Sequence edits in a minibinder designed against an ArpU family transcriptional regulator

The target was an ArpU family transcriptional regulator from an unclassified Paenibacillus.

Target sequence: MVIKKVLPEIDVKAISSVMSEIFKQYVICKCTVSNPDREQYQRDVESAVNLLADEEKDLITHKFMVSEYIKDYQVYNFMIDPPISKDTFMKIRASAFYKLAILFQERGILQL

Starting minibinder sequence: SAEEESARLKAEYERLEQQLAEGDLELQESGLSEAERKAIRRKGREIIRRQAKITQVLYMIKYGAEIERLRELVRQ

All structures and outcomes described here were computed predictions, and none was measured experimentally.

Candidate 1 carried Ile48Val + Tyr63Ala, both in the binder's second helix. Ile48 had rested against target Gln74, Phe78 and Met79, and Tyr63 against target Ile28 and Thr32. Predicted binding was much weaker than for the starting sequence, which remained the working design. No reliable bound arrangement emerged. Both edits removed nonpolar bulk, and their effects could not be separated.

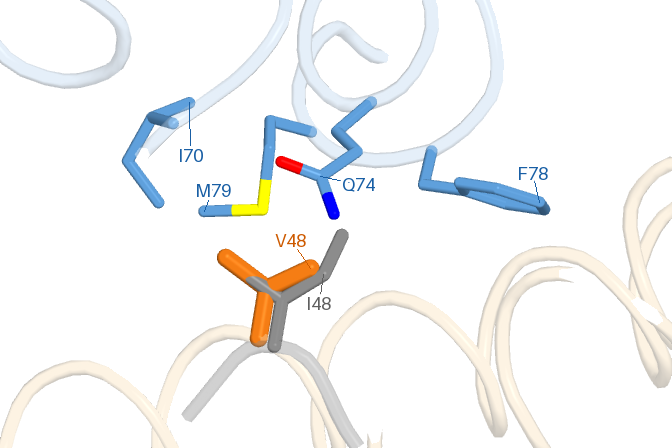
Ile48Val near target Ile70, Gln74, Phe78 and Met79, with the old side chain gray, the new one orange and target residues blue. In every panel, a dashed line is a polar contact in that particular model; only those that persist from model to model count as bonds in the text.

Candidate 2 combined Arg45Gln + Tyr63Glu. Binder Arg45 had hydrogen-bonded to the backbone of target Phe78 and touched Phe78 and Met79, while binder Tyr63 had covered target Ile28 and Thr32. The pair was predicted to be severely damaging. The binder could not be placed with confidence, perhaps because glutamine lacked arginine's reach or because glutamate brought charge to a largely nonpolar patch.

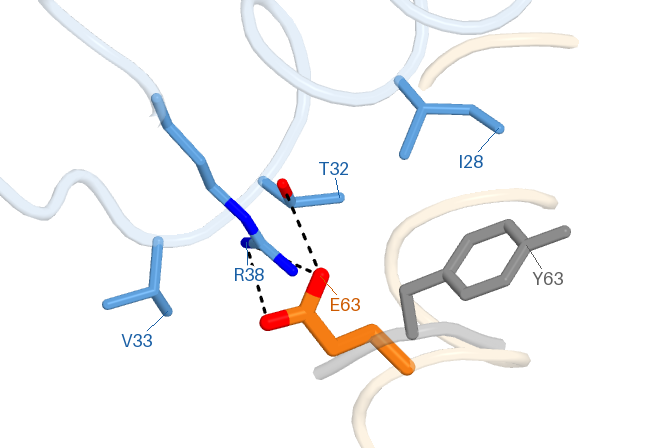
Tyr63Glu with target Ile28, Thr32, Val33 and Arg38.

In candidate 3, Arg41Ile replaced a second-helix residue that had hydrogen-bonded to the backbone of target Asn77 and leaned on target Pro83. The modelled interface deteriorated, and the binder's position became uncertain. Isoleucine, shorter and without a side-chain donor, presumably could replace neither interaction.

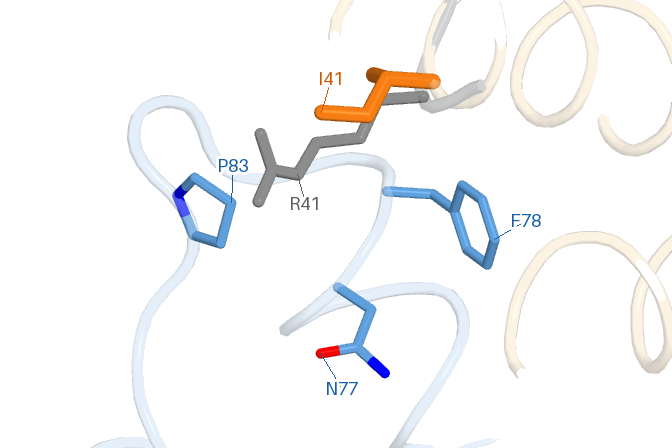
Arg41Ile with target Asn77, Phe78 and Pro83.

Candidate 4 introduced Asp24Glu + Ile48Glu. Asp24, in the binder's first helix, had touched target Tyr73 and Phe78 and hydrogen-bonded to target Asn77; binder Ile48 had met target Gln74, Phe78 and Met79. This was expected to be a far weaker binder, and it gave no dependable complex. Burying a carboxylate beside phenylalanine and methionine was a plausible cause, although the longer residue at position 24 could also have contributed.

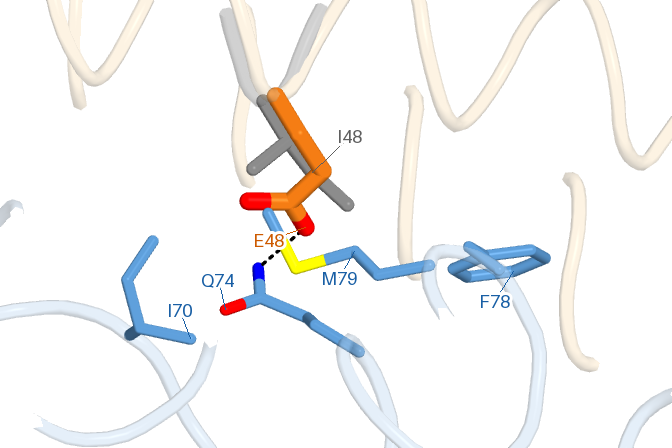
Ile48Glu with target Ile70, Gln74, Phe78 and Met79.

Candidate 5 changed the same binder aspartate, the neighbor of target Tyr73, Asn77 and Phe78, through Asp24Asn alone. The modelled interface improved, and this became the working design. Asparagine kept the same packing and the hydrogen bond to Asn77. The contacts therefore did not explain the gain, but a neutral amide may have been easier to bury between aromatic rings.

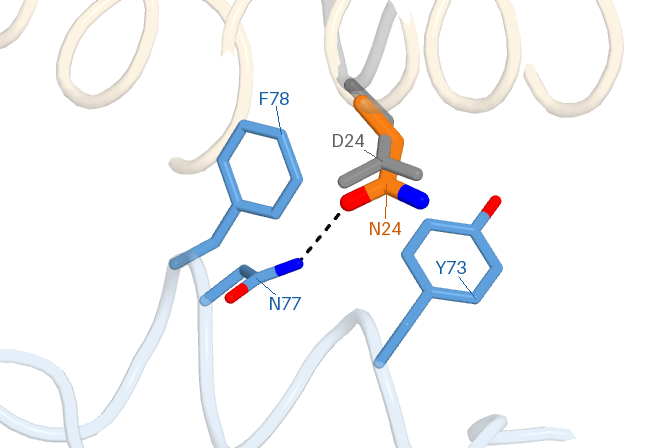
Asp24Asn with target Tyr73, Asn77 and Phe78.

Candidate 6 carried Tyr59Gln in the second helix, where the tyrosine had lain across target Val27, Ile28 and Cys31 and hydrogen-bonded to target Glu68. Predicted binding was far weaker. Glutamine only grazed Val27, Cys31 and Glu68, and binder Tyr63 lost touch with target Thr32. New hydrogen bonds from binder Glu17 and Gln51 to target Tyr73 and Gln74, respectively, did not compensate. The site probably needed the ring's broad surface together with its hydroxyl.

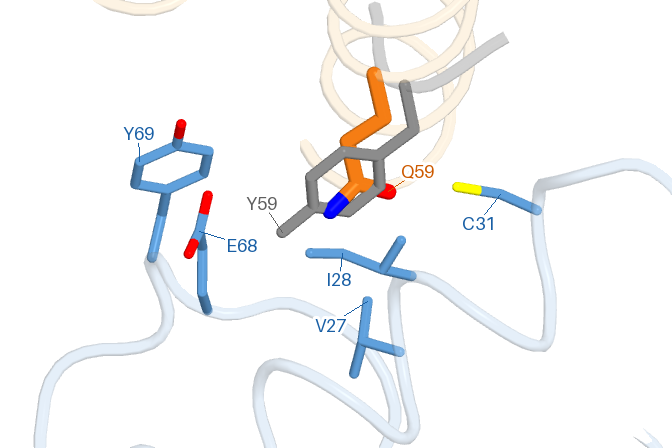
Tyr59Gln with target Val27, Ile28, Cys31, Glu68 and Tyr69.

Candidate 7 paired Leu20Tyr + Ala21Thr in the first helix. Leu20 had sat against target Gln74 and Phe78, and Ala21 had just brushed target Tyr73. The modelled interface deteriorated sharply, leaving no credible placement of the binder. Either larger side chain may have crowded the target, and threonine is also less suited to helices than alanine.

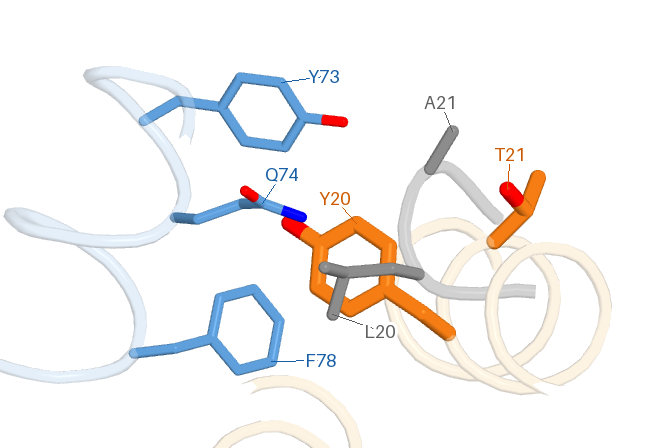
Leu20Tyr + Ala21Thr with target Tyr73, Gln74 and Phe78.

In candidate 8, Tyr13Phe removed the hydroxyl from a first-helix residue that had scarcely reached target Tyr69. The edit was predicted to be tolerated, without benefit, and was not kept. Phenylalanine settled against Tyr69 while binder Leu20 lost contact with target Phe78, changes that may have offset each other.

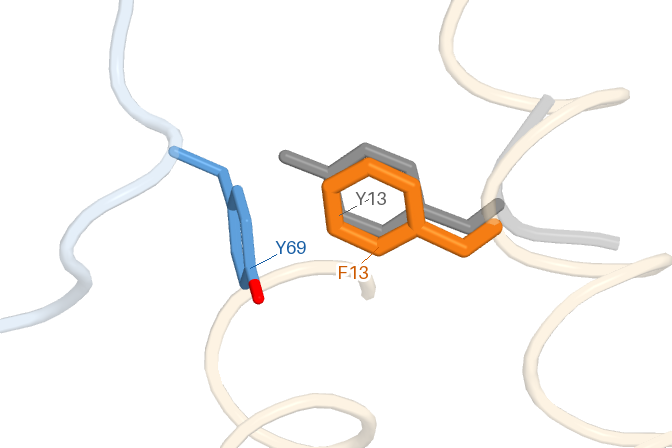
Tyr13Phe with target Tyr69.

Candidate 9 introduced Glu17Gln in the first helix, where the glutamate had touched target Lys71 and formed a salt bridge with it. This was predicted to be advantageous and was carried forward. Glutamine still lay against Lys71 and now hydrogen-bonded to target Tyr73. Binder Gln51 gained a hydrogen bond to target Gln74, and binder Tyr59 one to the target Glu68 backbone, although binder Tyr63 left target Thr32. An amide, able to both donate and accept hydrogen bonds, apparently suited this polar patch better than a charge.

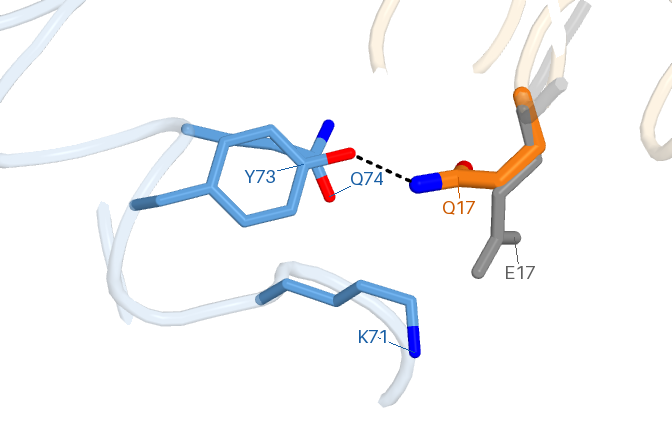
Glu17Gln with target Lys71, Tyr73 and Gln74.

Candidate 10 combined Arg45Lys + Ile48Val. Binder Arg45 had touched target Phe78 and bonded to its backbone, and binder Ile48 had contacted target Gln74, Phe78 and Met79. Predicted binding was weaker. Lysine exchanged the Phe78 contacts for a salt bridge with target Asp81, and valine reached only Met79. Smaller packing shifts occurred elsewhere, but reduced coverage of Phe78 seemed the likeliest cost.

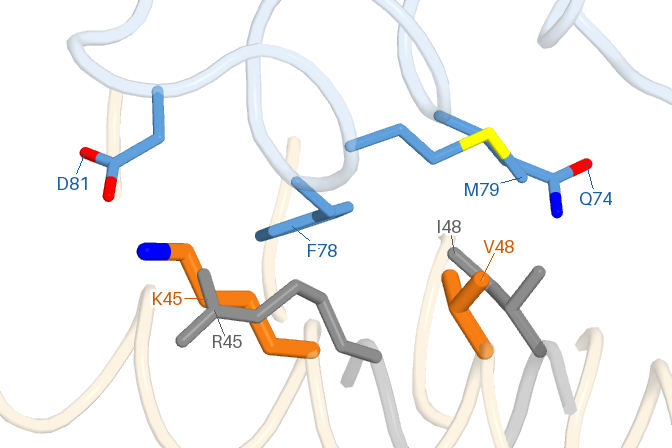
Arg45Lys + Ile48Val with target Gln74, Phe78, Met79 and Asp81.

Candidate 11 carried Tyr59Asp + Glu72Ala. Binder Tyr59 had packed against target Val27, Ile28, Cys31 and Glu68, hydrogen-bonding to both the side chain and backbone of Glu68. Glu72, in the binder's third helix, had no consistent target partner. A much weaker binder was expected, and no trustworthy complex was obtained. Given candidate 6, the loss of the ring was the main suspect, possibly compounded by repulsion between aspartate and Glu68.

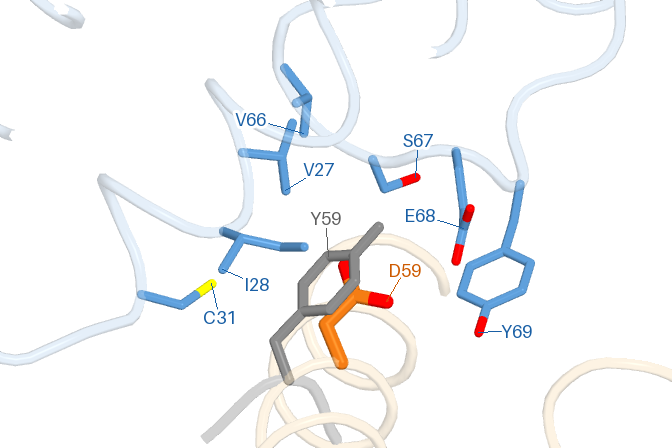
Tyr59Asp with target Val27, Ile28, Cys31, Val66, Ser67, Glu68 and Tyr69.

Candidate 12 isolated Ile48Val, shortening the binder side chain that met target Gln74, Phe78 and Met79. The edit was predicted to be highly damaging, with no well-defined bound arrangement. Removing a single carbon was thus sufficient, suggesting that this site depended on a close fit.

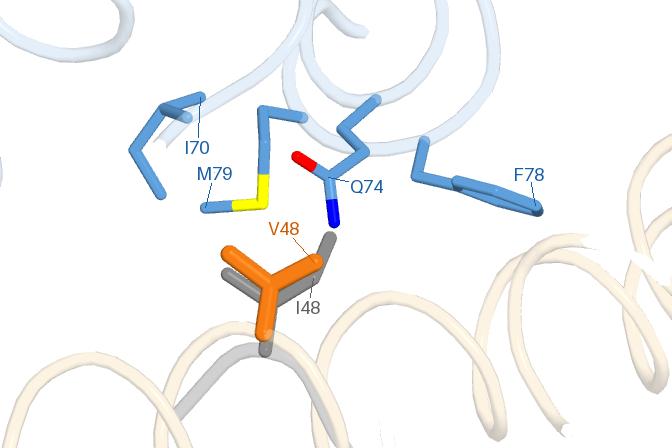
Ile48Val with target Ile70, Gln74, Phe78 and Met79.

Candidate 13 joined Arg45Lys + Ile47Leu in the second helix. Arg45 had packed against target Phe78 and hydrogen-bonded to its backbone, whereas Ile47 had made no lasting target contact. Predicted binding was stronger, and both edits entered the working design. Lysine formed the salt bridge with target Asp81 while still touching Phe78, and Leu47 stayed clear of the target. Binder Gln17 gained a hydrogen bond to target Gln74, as did the binder Ala21 backbone to target Tyr73, while binder Leu20 slipped off Gln74. The salt bridge may have paid off because binder Ile48 was intact, unlike in candidate 10, but neither edit was tested alone.

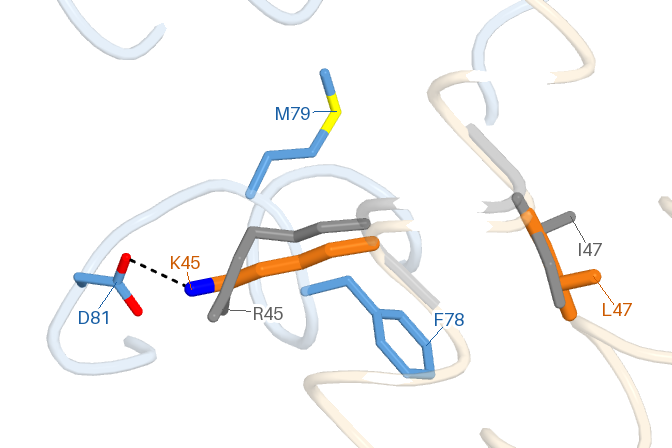
Arg45Lys + Ile47Leu with target Phe78, Met79 and Asp81.

Candidate 14 introduced Gly23Leu + Ala52Gly, in the first and second helices. Gly23 had made only glancing contact with target Phe78, as had Ala52 with target Val66. The modelled interface improved, and the pair was retained. Leu23 packed against Phe78, while Gly52 had no stable partner. Binder Thr55 lost contact with target Ser67 and Tyr69, and binder Ile67 with target Val33. Leucine plausibly helped by covering the ring and favoring a helix, although its effect was not isolated.

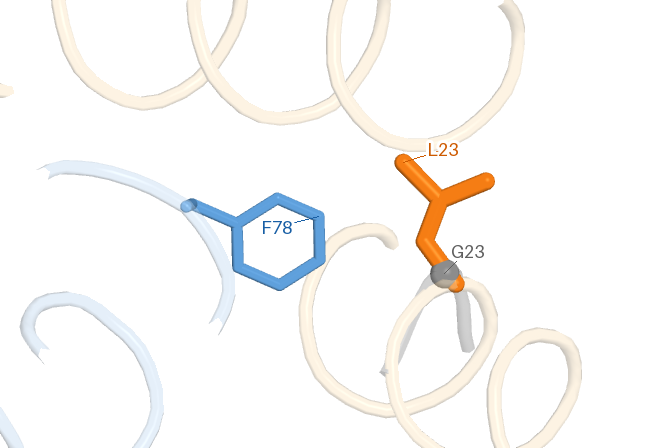
Gly23Leu with target Phe78.

In candidate 15, Glu46Gln neutralized a second-helix residue with no regular target contact. Predicted binding was essentially unchanged, and the edit was set aside. Glutamine also stayed off the interface, which probably explained the indifference. Contacts gained by binder Tyr63 with target Cys31 and binder Ile67 with target Val33 brought no evident benefit.

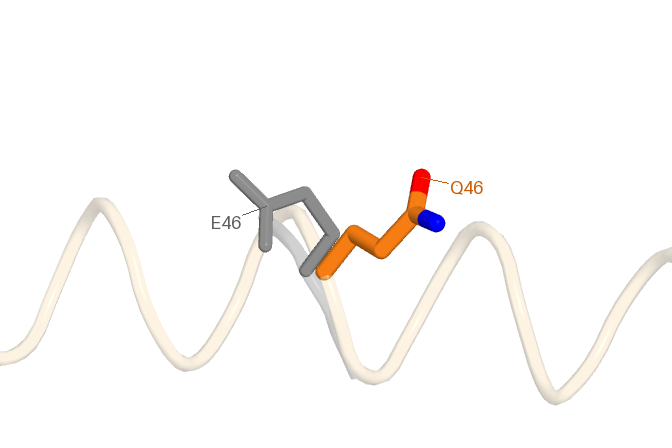
Glu46Gln, with no target residue near enough to be drawn.

Candidate 16 applied Ile48Val to the updated working design, in which the isoleucine still touched target Gln74, Phe78 and Met79. It was expected to be a weaker binder. Valine kept the same partners, and binder Ile67 regained target Val33, so the contacts did not account for the decline. The smaller side chain may have filled the space less snugly.

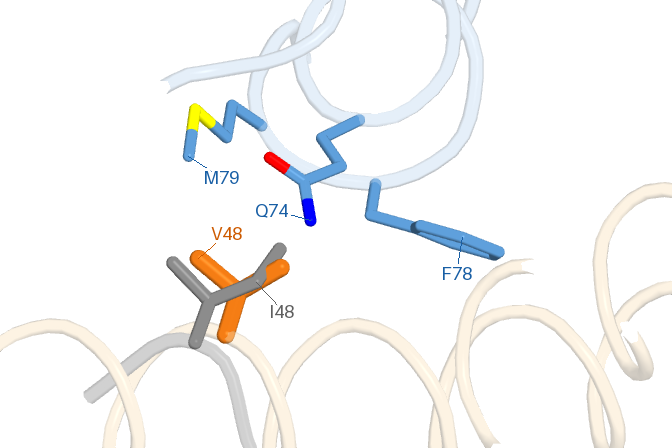
Ile48Val with target Gln74, Phe78 and Met79.

Candidate 17 combined Ile48Val + Val74Leu. Binder Ile48 had packed against target Gln74, Phe78 and Met79, while Val74, in the binder's third helix, had lain outside the interface. The modelled interface deteriorated markedly. Valine again kept its partners and Leu74 found none. Binder Thr55 regained target Ser67, but binder Arg41 and Lys45 both lost target Phe78, and the salt bridge to target Asp81 disappeared. The larger decline than in candidate 16 suggested an indirect cost from Val74Leu, perhaps through altered helix packing.

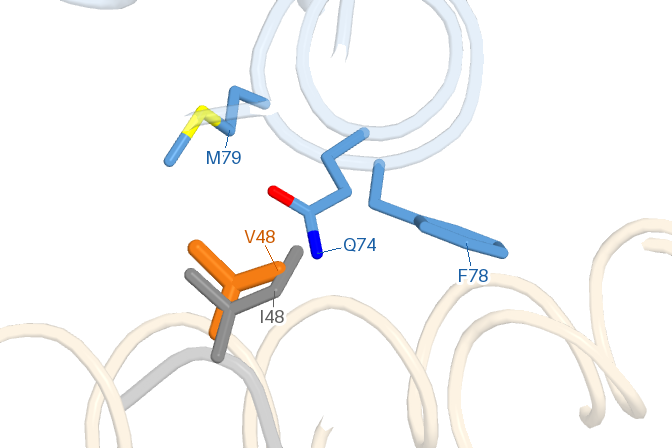
Ile48Val with target Gln74, Phe78 and Met79 in candidate 17.

Candidate 18 carried Met60Arg, at a second-helix position that had only skimmed target Cys31. The edit was predicted to be tolerated but offered no advantage and was not adopted. Arginine made no persistent target contact, and binder Ile67 again reached target Val33. This peripheral position probably contributed little with either residue.

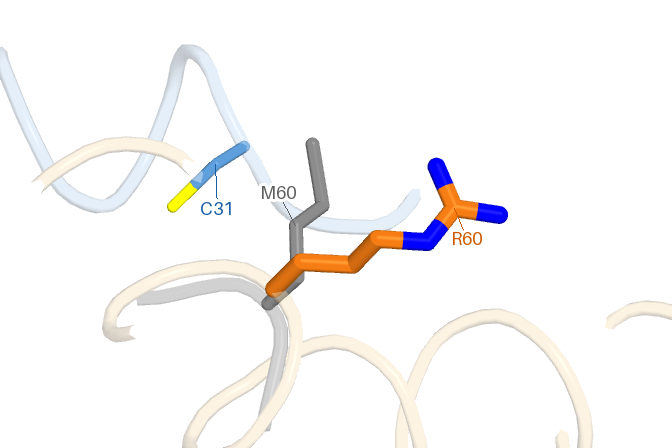
Met60Arg with target Cys31.

The best design overall was candidate 14, which had accumulated Glu17Gln + Gly23Leu + Asp24Asn + Arg45Lys + Ile47Leu + Ala52Gly. Its interface was modelled with confidence, and its predicted binding was far stronger than that of the starting design.

Final sequence: SAEEESARLKAEYERLQQQLAELNLELQESGLSEAERKAIRRKGKELIRRQGKITQVLYMIKYGAEIERLRELVRQ

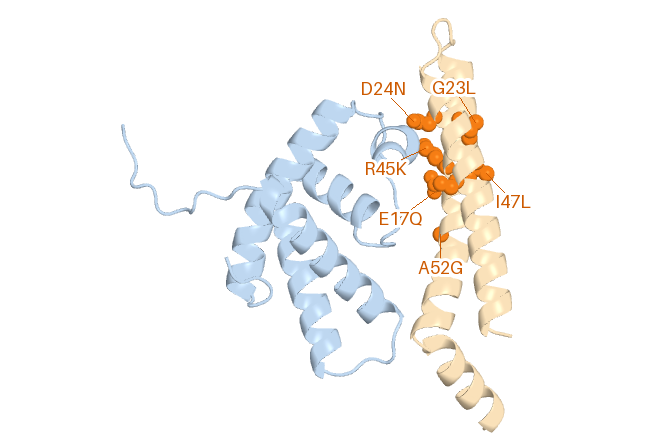
The whole final complex, with the target pale blue, the binder pale orange and side chains that differ from the start as orange spheres.

The predictions favored close nonpolar packing around target Phe78, supplied by binder Leu23, Leu27 and especially Ile48, which also met target Gln74 and Met79. Long basic side chains suited the edge of this patch, with binder Arg41 beside target Pro83 and binder Lys45 paired with target Asp81. Along target Lys71, Tyr73, Gln74 and Asn77, neutral amides were preferred to acids at binder positions 17 and 24. A second anchor was binder Tyr59, with its ring over target Val27 and Cys31 and its hydrogen bonds to target Glu68, next to binder Tyr63 on target Ile28.

The predictions disfavored shortening binder Ile48, removing the ring at position 59 and replacing Arg41 with isoleucine. On the less certain evidence of paired edits, they also argued against an acid at binder position 48, the loss of Tyr63 and added bulk at positions 20 and 21.